# Fitting a minibinder to a sigma-70 region 4 protein

The surface this binder covers is mostly helical, with a charged patch at one end and small, largely nonpolar side chains leading into a loop at the other. It belongs to an RNA polymerase sigma-70 region 4 domain-containing protein from Bacillota, and the 73-residue minibinder lays four strands across it.

Target sequence: MKTFSMIREDLKNIRYYYSRQKEMTNSARIVGESTILKTIEAYNAAICQASPKLYELYVCMYVENKTQEAAAEEFGYAREHITRLNKQLLRFLQNHLTA

Starting binder: SDNLRSKVFRFTTKSGDIYVLVVVNDKDRGPEASFFLWKMVNGGWKFVYFEDVPASIPDDELKQKARDVAAKQ

Structure prediction before any mutation:
């Protein structure tokens, strides 16, 4: 079972993947047997089971690489609400990731 | 293919951990290159660090940066 610290690290790497997808895919191919694409697939599978609100937060922050401030503006929420939703997202991921 | 160019440097730390640095430059993205550090863990490469760096950065600086990052892992 992953800790929140491990999940935060994965989410940071997922942000890098989507921000530099072509470059990171090339890098992963160069090194060979890597786990980054499997991590992406596992998180996408988990998030597909999430509520629409958590799914949209994940896409906004970790696929589209927006800040919590930008997400708050986009959703019409206070910054504190986004922080709380992100903690809900971490708990959801912790409970739905199989490794 | 494409406009991608890459540099690859493998090194081993004093603790015996094996790393590969891959630096990828995409001419379409401009004067920056993407610095990717990978660590060998249980027979697979785990991604551990990303940073944008100047495409003009000397190789010796890249290697030292990679070793410094690995020391923090």
């Amino acid at each position: 079972m992953k800790t929140f610290s491990m999940i935060r690290e994965d989410l940071k790497n997922i942000r890098y993947y989507y921000s530099r997808q072509k470059e990171m895919t090339n890098s992963a191919r160069i090194v060979g047997e890597s786990t980054i694409l499997k991590t992406i697939e596992a998180y996408n599978a988990a998030i597909c089971q999430a509520s629409p609100k958590l799914y949209e937060l994940y896409v906004c922050m970790y696929v589209e690489n927006k800040t919590q401030e930008a997400a708050a503006e986009e959703f019409g929420y206070a910054r504190e609400h986004i922080t709380r939703l992100n903690k809900q997202l971490l708990r959801f991921l912790q409970n739905h990731l199989t490794a | 293919s494409d406009n991608l160019r890459s540099k690859v440097f493998r090194f081993t730390t004093k603790s015996g951990d094996i790393y590969v640095l891959v630096v990828v430059n995409d001419k379409d993205r401009g004067p920056e290159a993407s610095f990717f550090l990978w660590k060998m863990v249980n027979g697979g490469w785990k991604f551990v660090y990303f940073e944008d760096v100047p495409a003009s950065i000397p190789d010796d600086e890249l290697k030292q940066k990679a070793r410094d990052v690995a020391a923090k892992q």

Every structure and effect on binding here comes from computation, not experiment. Each variant is built on the best design so far, the template, and compared with it.

## 1. Position 45

With tyrosine 45 to alanine in the binder, predicted binding holds. The ring's contacts with target Glu33 and Ser34 go, as does its hydrogen bond to the Val31 backbone. Alanine still touches Val31 and keeps the main-chain pairing with target Glu33 and Thr35, which may be what matters. The template keeps tryptophan.

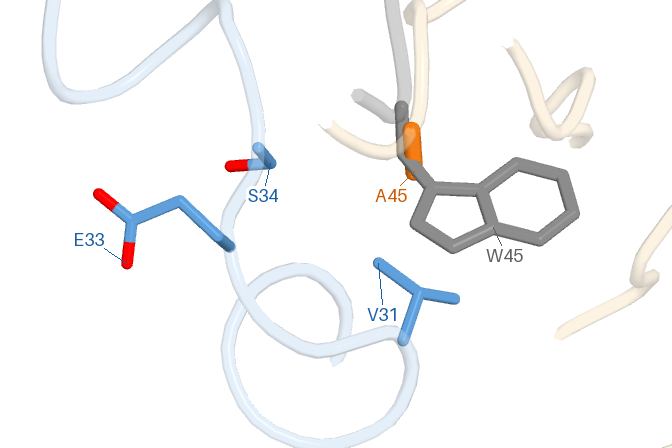
Tryptophan 45 (gray) to alanine (orange), with target Val31, Glu33 and Ser34 in blue. Each close-up shows one of several predicted models, with close polar atoms joined by dashes; the text goes by what most predictions agree on, which may be fewer bonds.

## 2. Positions 26, 46 and 52

This variant combines aspartate 26 to glutamate, lysine 46 to alanine and aspartate 52 to tyrosine, and is predicted to bind far more weakly. The aspartates form salt bridges to target Lys22 and Arg20 respectively, while the lysine only grazes Thr35. Tyrosine cannot replace a salt bridge, but no reliable complex emerges and the swaps cannot be separated.

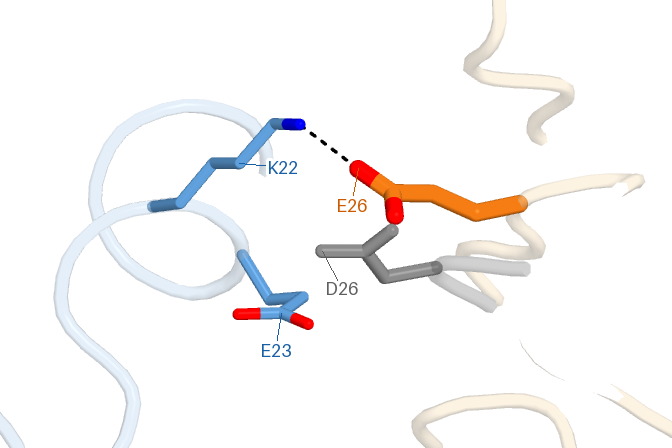
Aspartate 26 to glutamate, with target Lys22 and Glu23.

## 3. Position 38

Where tryptophan 38 goes to valine, predicted affinity drops sharply. The indole hydrogen-bonds to target Ser27 and lies against Ser27, Ala28, Val31, Ser34 and Ile36. Valine is presumably too small to span that patch, and the variant has no dependable placement.

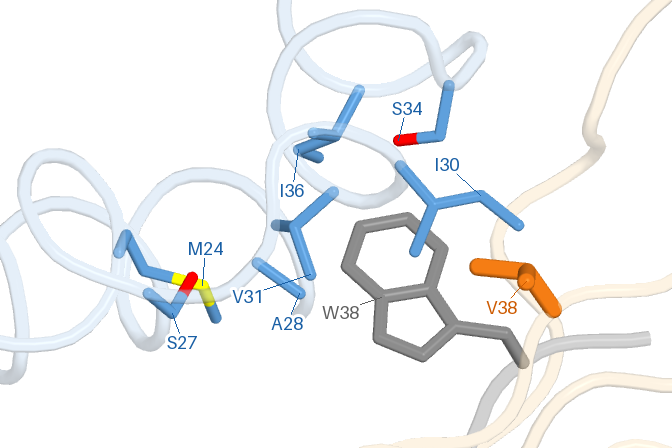
Tryptophan 38 to valine, with target Ser27, Ala28, Val31 and Ile36.

## 4. Position 24

With valine 24 to tyrosine, modelled binding weakens greatly. The valine rests against target Glu23. A bulky ring may not fit between sheet and helix here, though the resulting complex is too uncertain to show it.

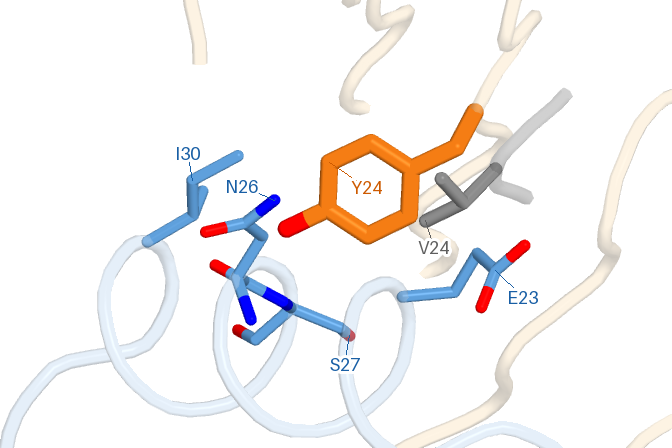
Valine 24 to tyrosine, with target Glu23, Asn26, Ser27 and Ile30.

## 5. Positions 6 and 50

With serine 6 to leucine and phenylalanine 50 to valine applied, predicted binding is reduced. The serine only brushes target Asn26 and Ile30, whereas the phenylalanine covers Tyr16 and Arg20. Losing that ring is a plausible cost, but the new arrangement is unresolved and either swap could be responsible.

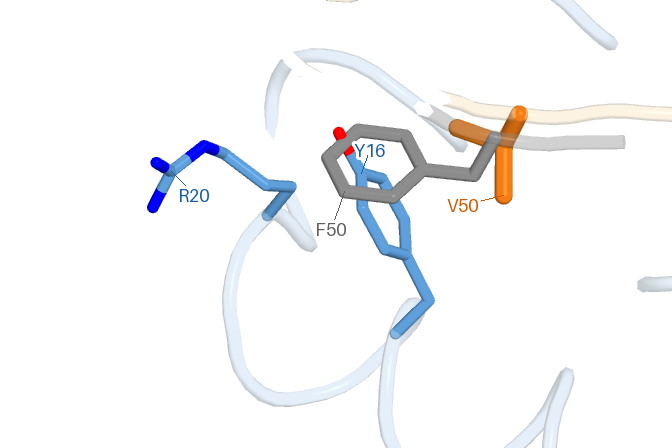
Phenylalanine 50 to valine, with target Tyr16 and Arg20.

## 6. Position 38

Tryptophan 38 to serine is expected to lower affinity severely, and gives no convincing complex. Serine could in principle hydrogen-bond to target Ser27, but like valine it lacks the broad face that reaches Val31 and Ile36, which suggests that size matters.

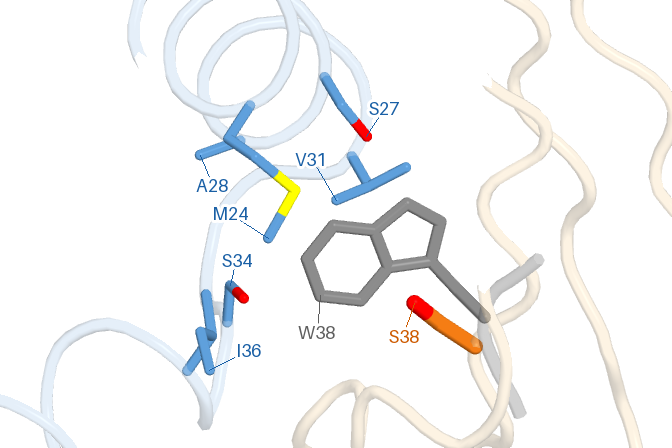
Tryptophan 38 to serine, with target Ser27, Val31 and Ile36.

## 7. Positions 6 and 29

The swaps here are serine 6 to leucine and arginine 29 to tyrosine: computed binding worsens greatly. The arginine lies against target Arg20, despite their like charge, and forms a salt bridge with Glu23. Tyrosine gives up that charge, though without a trustworthy structure the leucine remains a suspect too.

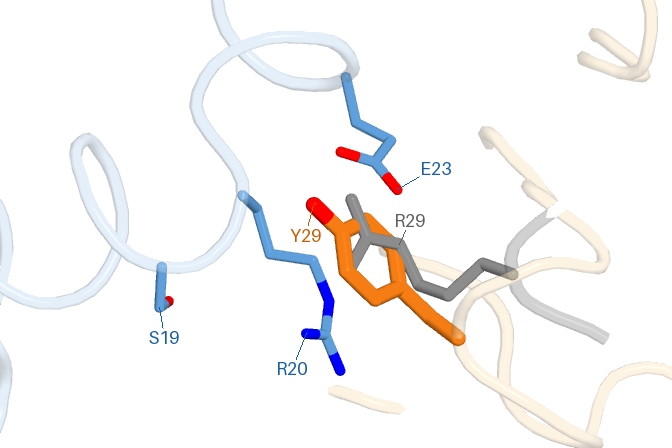
Arginine 29 to tyrosine, with target Ser19, Arg20 and Glu23.

## 8. Position 44

The glycine 44 to methionine variant is predicted to bind more strongly. Glycine scarcely reaches target Glu33, while methionine lies along Glu33, Ser34 and Thr35, probably burying more surface beside the paired backbones. Met44 enters the template.

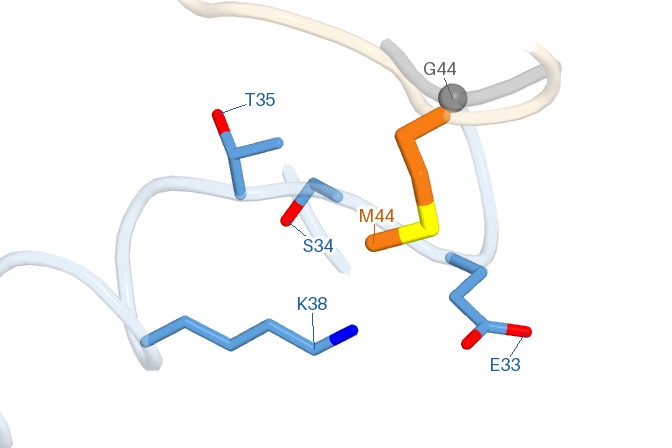
Glycine 44 to methionine, with target Glu33, Ser34, Thr35 and Lys38.

## 9. Positions 38 and 44

Where tryptophan 38 to asparagine accompanies methionine 44 to lysine, predicted affinity falls steeply and the binder cannot be placed reliably. Both original side chains meet the target around Ser34. Given the earlier swaps at 38, losing the indole could be explanation enough, so the lysine's effect is unknown.

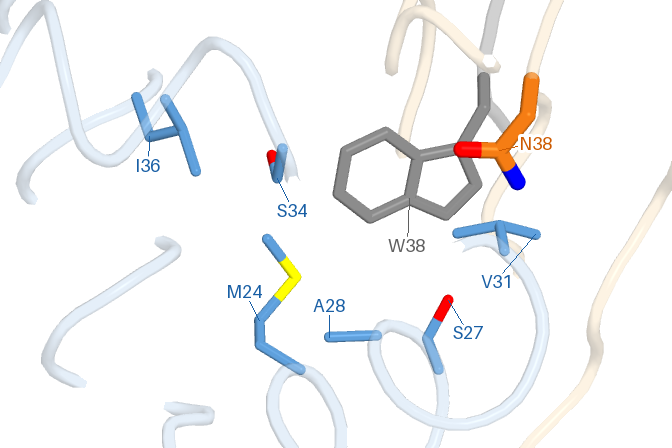
Tryptophan 38 to asparagine, with target Ser27, Val31, Ser34 and Ile36.

## 10. Position 26

With aspartate 26 to asparagine, modelled binding improves. Aspartate pairs with target Lys22 but sits near the negative charge of Glu23. The neutral amide hydrogen-bonds to Glu23 instead, apparently a good trade for the salt bridge. Binder Ser6 also gains a hydrogen bond to target Asn26, while binder Leu4 leaves Lys22. The swap is kept.

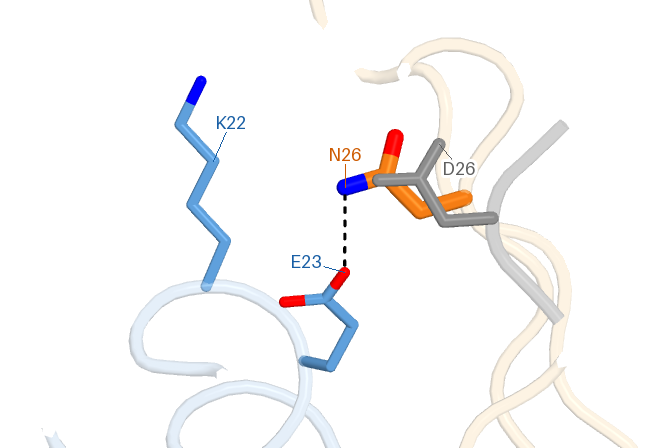
Aspartate 26 to asparagine, with target Lys22 and Glu23.

## 11. Position 34

With serine 34 to proline applied to the binder, predicted binding is reduced. Proline retains the contact with target Glu23 and adds Arg20, and binder Arg29 settles against Glu23. These added contacts do not explain the decline. Serine stays.

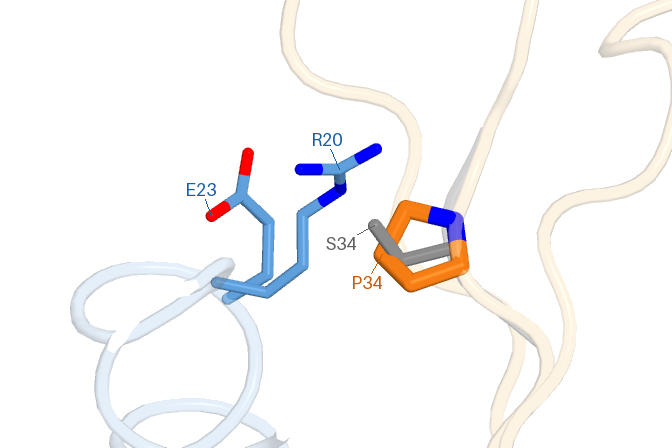
Serine 34 to proline, with target Arg20 and Glu23.

## 12. Positions 36, 38 and 45

Together, phenylalanine 36 to tyrosine, tryptophan 38 to leucine and tryptophan 45 to tyrosine are expected to lower affinity. Tyr36 adds a hydrogen bond to target Tyr16, but Leu38 reaches only target Val31, and Tyr45 loses the hydrogen bond to that residue's backbone. Binder Phe47 shifts from target Asn13 and Tyr16 to Ser27 and Ile36. The shrunken contact at 38 is the likeliest cost, though it is not isolated.

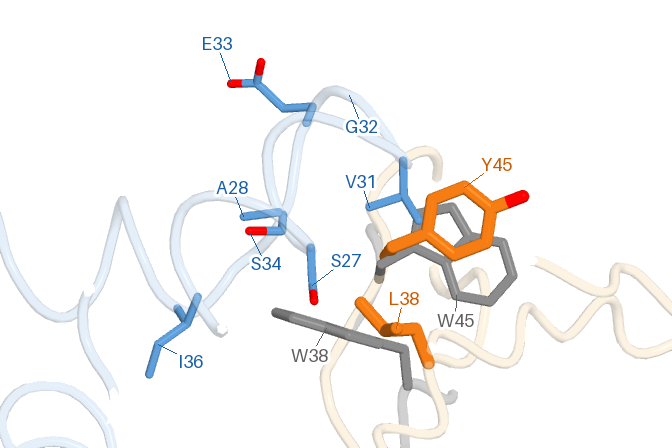
Tryptophan 45 to tyrosine and tryptophan 38 to leucine, with target Ser27, Val31, Glu33 and Ile36.

## 13. Position 51

The swap here is glutamate 51 to glutamine: computed binding is about the same. Neither side chain makes lasting contact with the target, which probably explains the indifference. The template is unchanged.

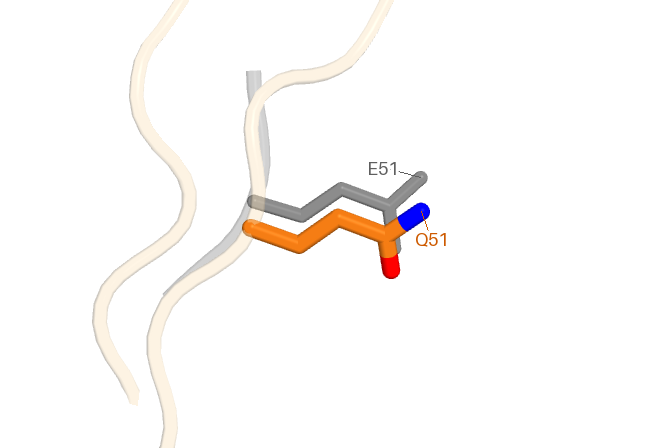
Glutamate 51 to glutamine, with no target residue near enough to draw.

## 14. Positions 18, 31 and 52

This variant carries isoleucine 18 to lysine, proline 31 to aspartate and aspartate 52 to glutamate, and is predicted to bind about as well as the template. Positions 18 and 31 have no persistent target contact before or after, and the longer acid at 52 preserves the salt bridge to target Arg20. None is adopted.

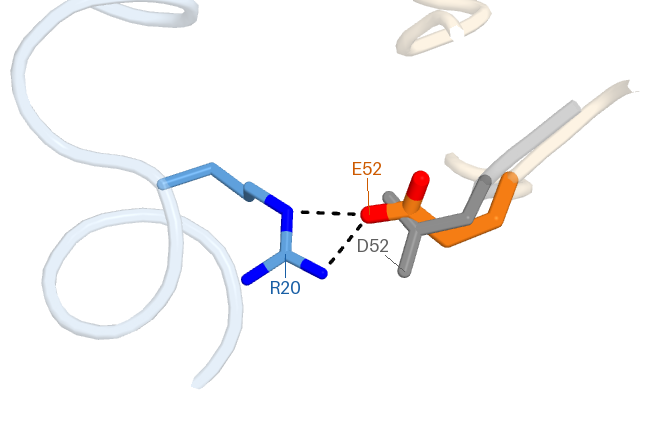
Aspartate 52 to glutamate, with target Arg20.

## 15. Positions 36 and 47

Where phenylalanine 36 to valine joins phenylalanine 47 to leucine, predicted affinity climbs. Val36 releases target Glu23 and Ser27 but keeps Met24, and Leu47 trades target Tyr16 for Ile36 while retaining Asn13 and Met24. Binder Trp38 now reaches Met24 and binder Ser34 hydrogen-bonds to Tyr16, although binder Phe50 leaves target Arg20. Smaller side chains may let the sheet seat better. Both go into the template.

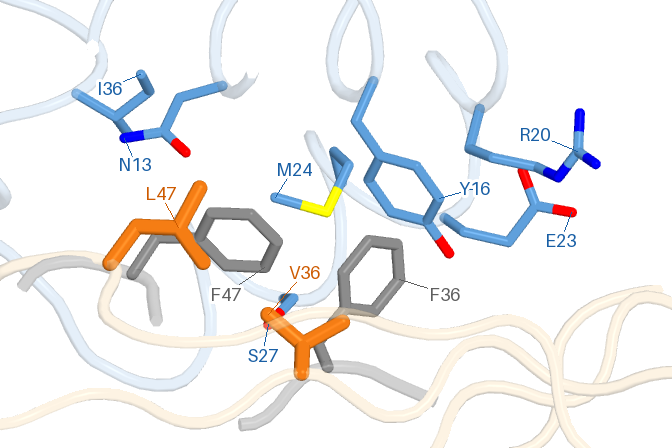
Phenylalanine 47 to leucine and phenylalanine 36 to valine, with target Asn13, Tyr16, Met24 and Ile36.

## 16. Positions 34, 52 and 63

With serine 34 to proline, aspartate 52 to glutamate and lysine 63 to glutamine, modelled binding improves. Proline forfeits the hydrogen bond to target Tyr16 but nestles against Tyr16, Arg20 and Glu23. Glu52 keeps the aspartate's bonds to Tyr16 and Arg20 and adds packing against the tyrosine, while position 63 stays off the interface.

Nearby, binder Arg29 exchanges its Glu23 salt bridge for a hydrogen bond to the backbone of target Ser19, and the backbone of binder Glu32 bonds to Arg20. Proline alone was unfavorable earlier, so its effect may depend on the trimmed neighbours or its companion swaps. All three are carried forward.

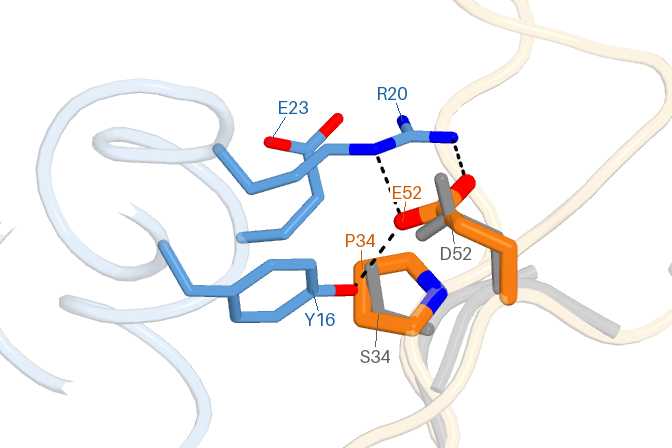
Serine 34 to proline and aspartate 52 to glutamate, with target Tyr16, Arg20 and Glu23.

## 17. Positions 46 and 52

With lysine 46 to arginine and glutamate 52 to lysine applied, predicted binding is greatly reduced, and no credible complex results. The first swap is conservative, at a site that only skims target Thr35. The second puts a positive charge where an acid paired with target Arg20, making it the more probable cause. Neither is kept.

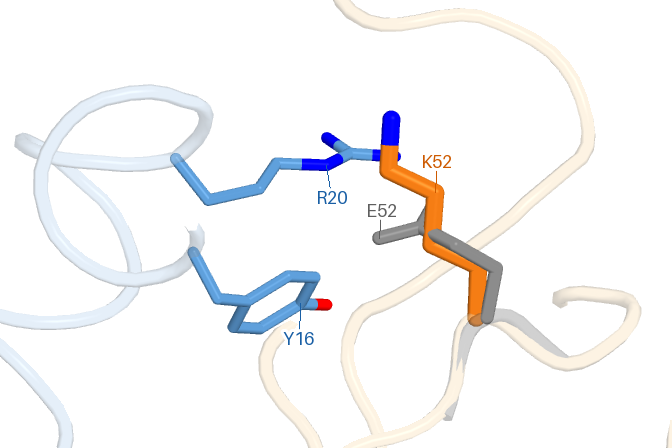
Glutamate 52 to lysine, laid onto the earlier design's pose, with target Tyr16 and Arg20.

## What this target wants

The best design is variant 16, with a confidently modelled interface and far better predicted binding than the start. It carries Asn26, Pro34, Val36, Met44, Leu47, Glu52 and Gln63.

Final binder: SDNLRSKVFRFTTKSGDIYVLVVVNNKDRGPEAPFVLWKMVNGMWKLVYFEEVPASIPDDELQQKARDVAAKQ

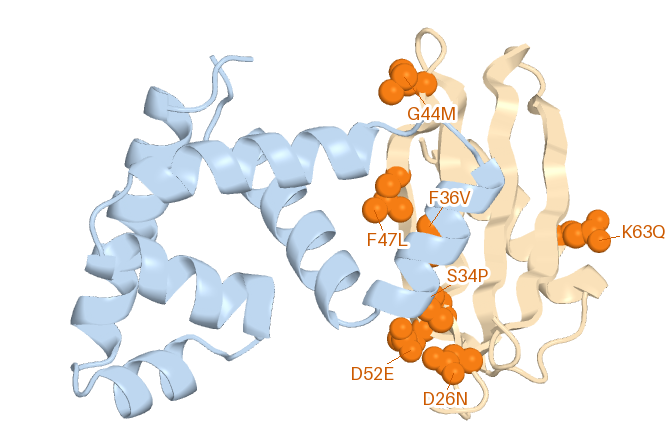
The final complex, target pale blue and binder pale orange, with side chains that differ from the start as orange spheres.

The predictions favor tryptophan at binder position 38, spanning the target from Ser27 to Ile36; every variant that replaces it fares worse. Beside it they favor moderate aliphatic side chains at 36 and 47, tested as a pair, over target Met24. Along the target's loop, methionine at 44 adds useful packing, while the backbone pairing at 45 seems to matter more than its ring.

At the charged end, they favor a neutral amide at 26 facing target Glu23 and an acid at 52 facing target Arg20, with proline at 34 only in the later combination. Avoid a small residue at 38 and tyrosine at 24. On the less direct evidence of combined swaps, also avoid removing the acid at 52 or giving up the binder's Arg29 and Phe50.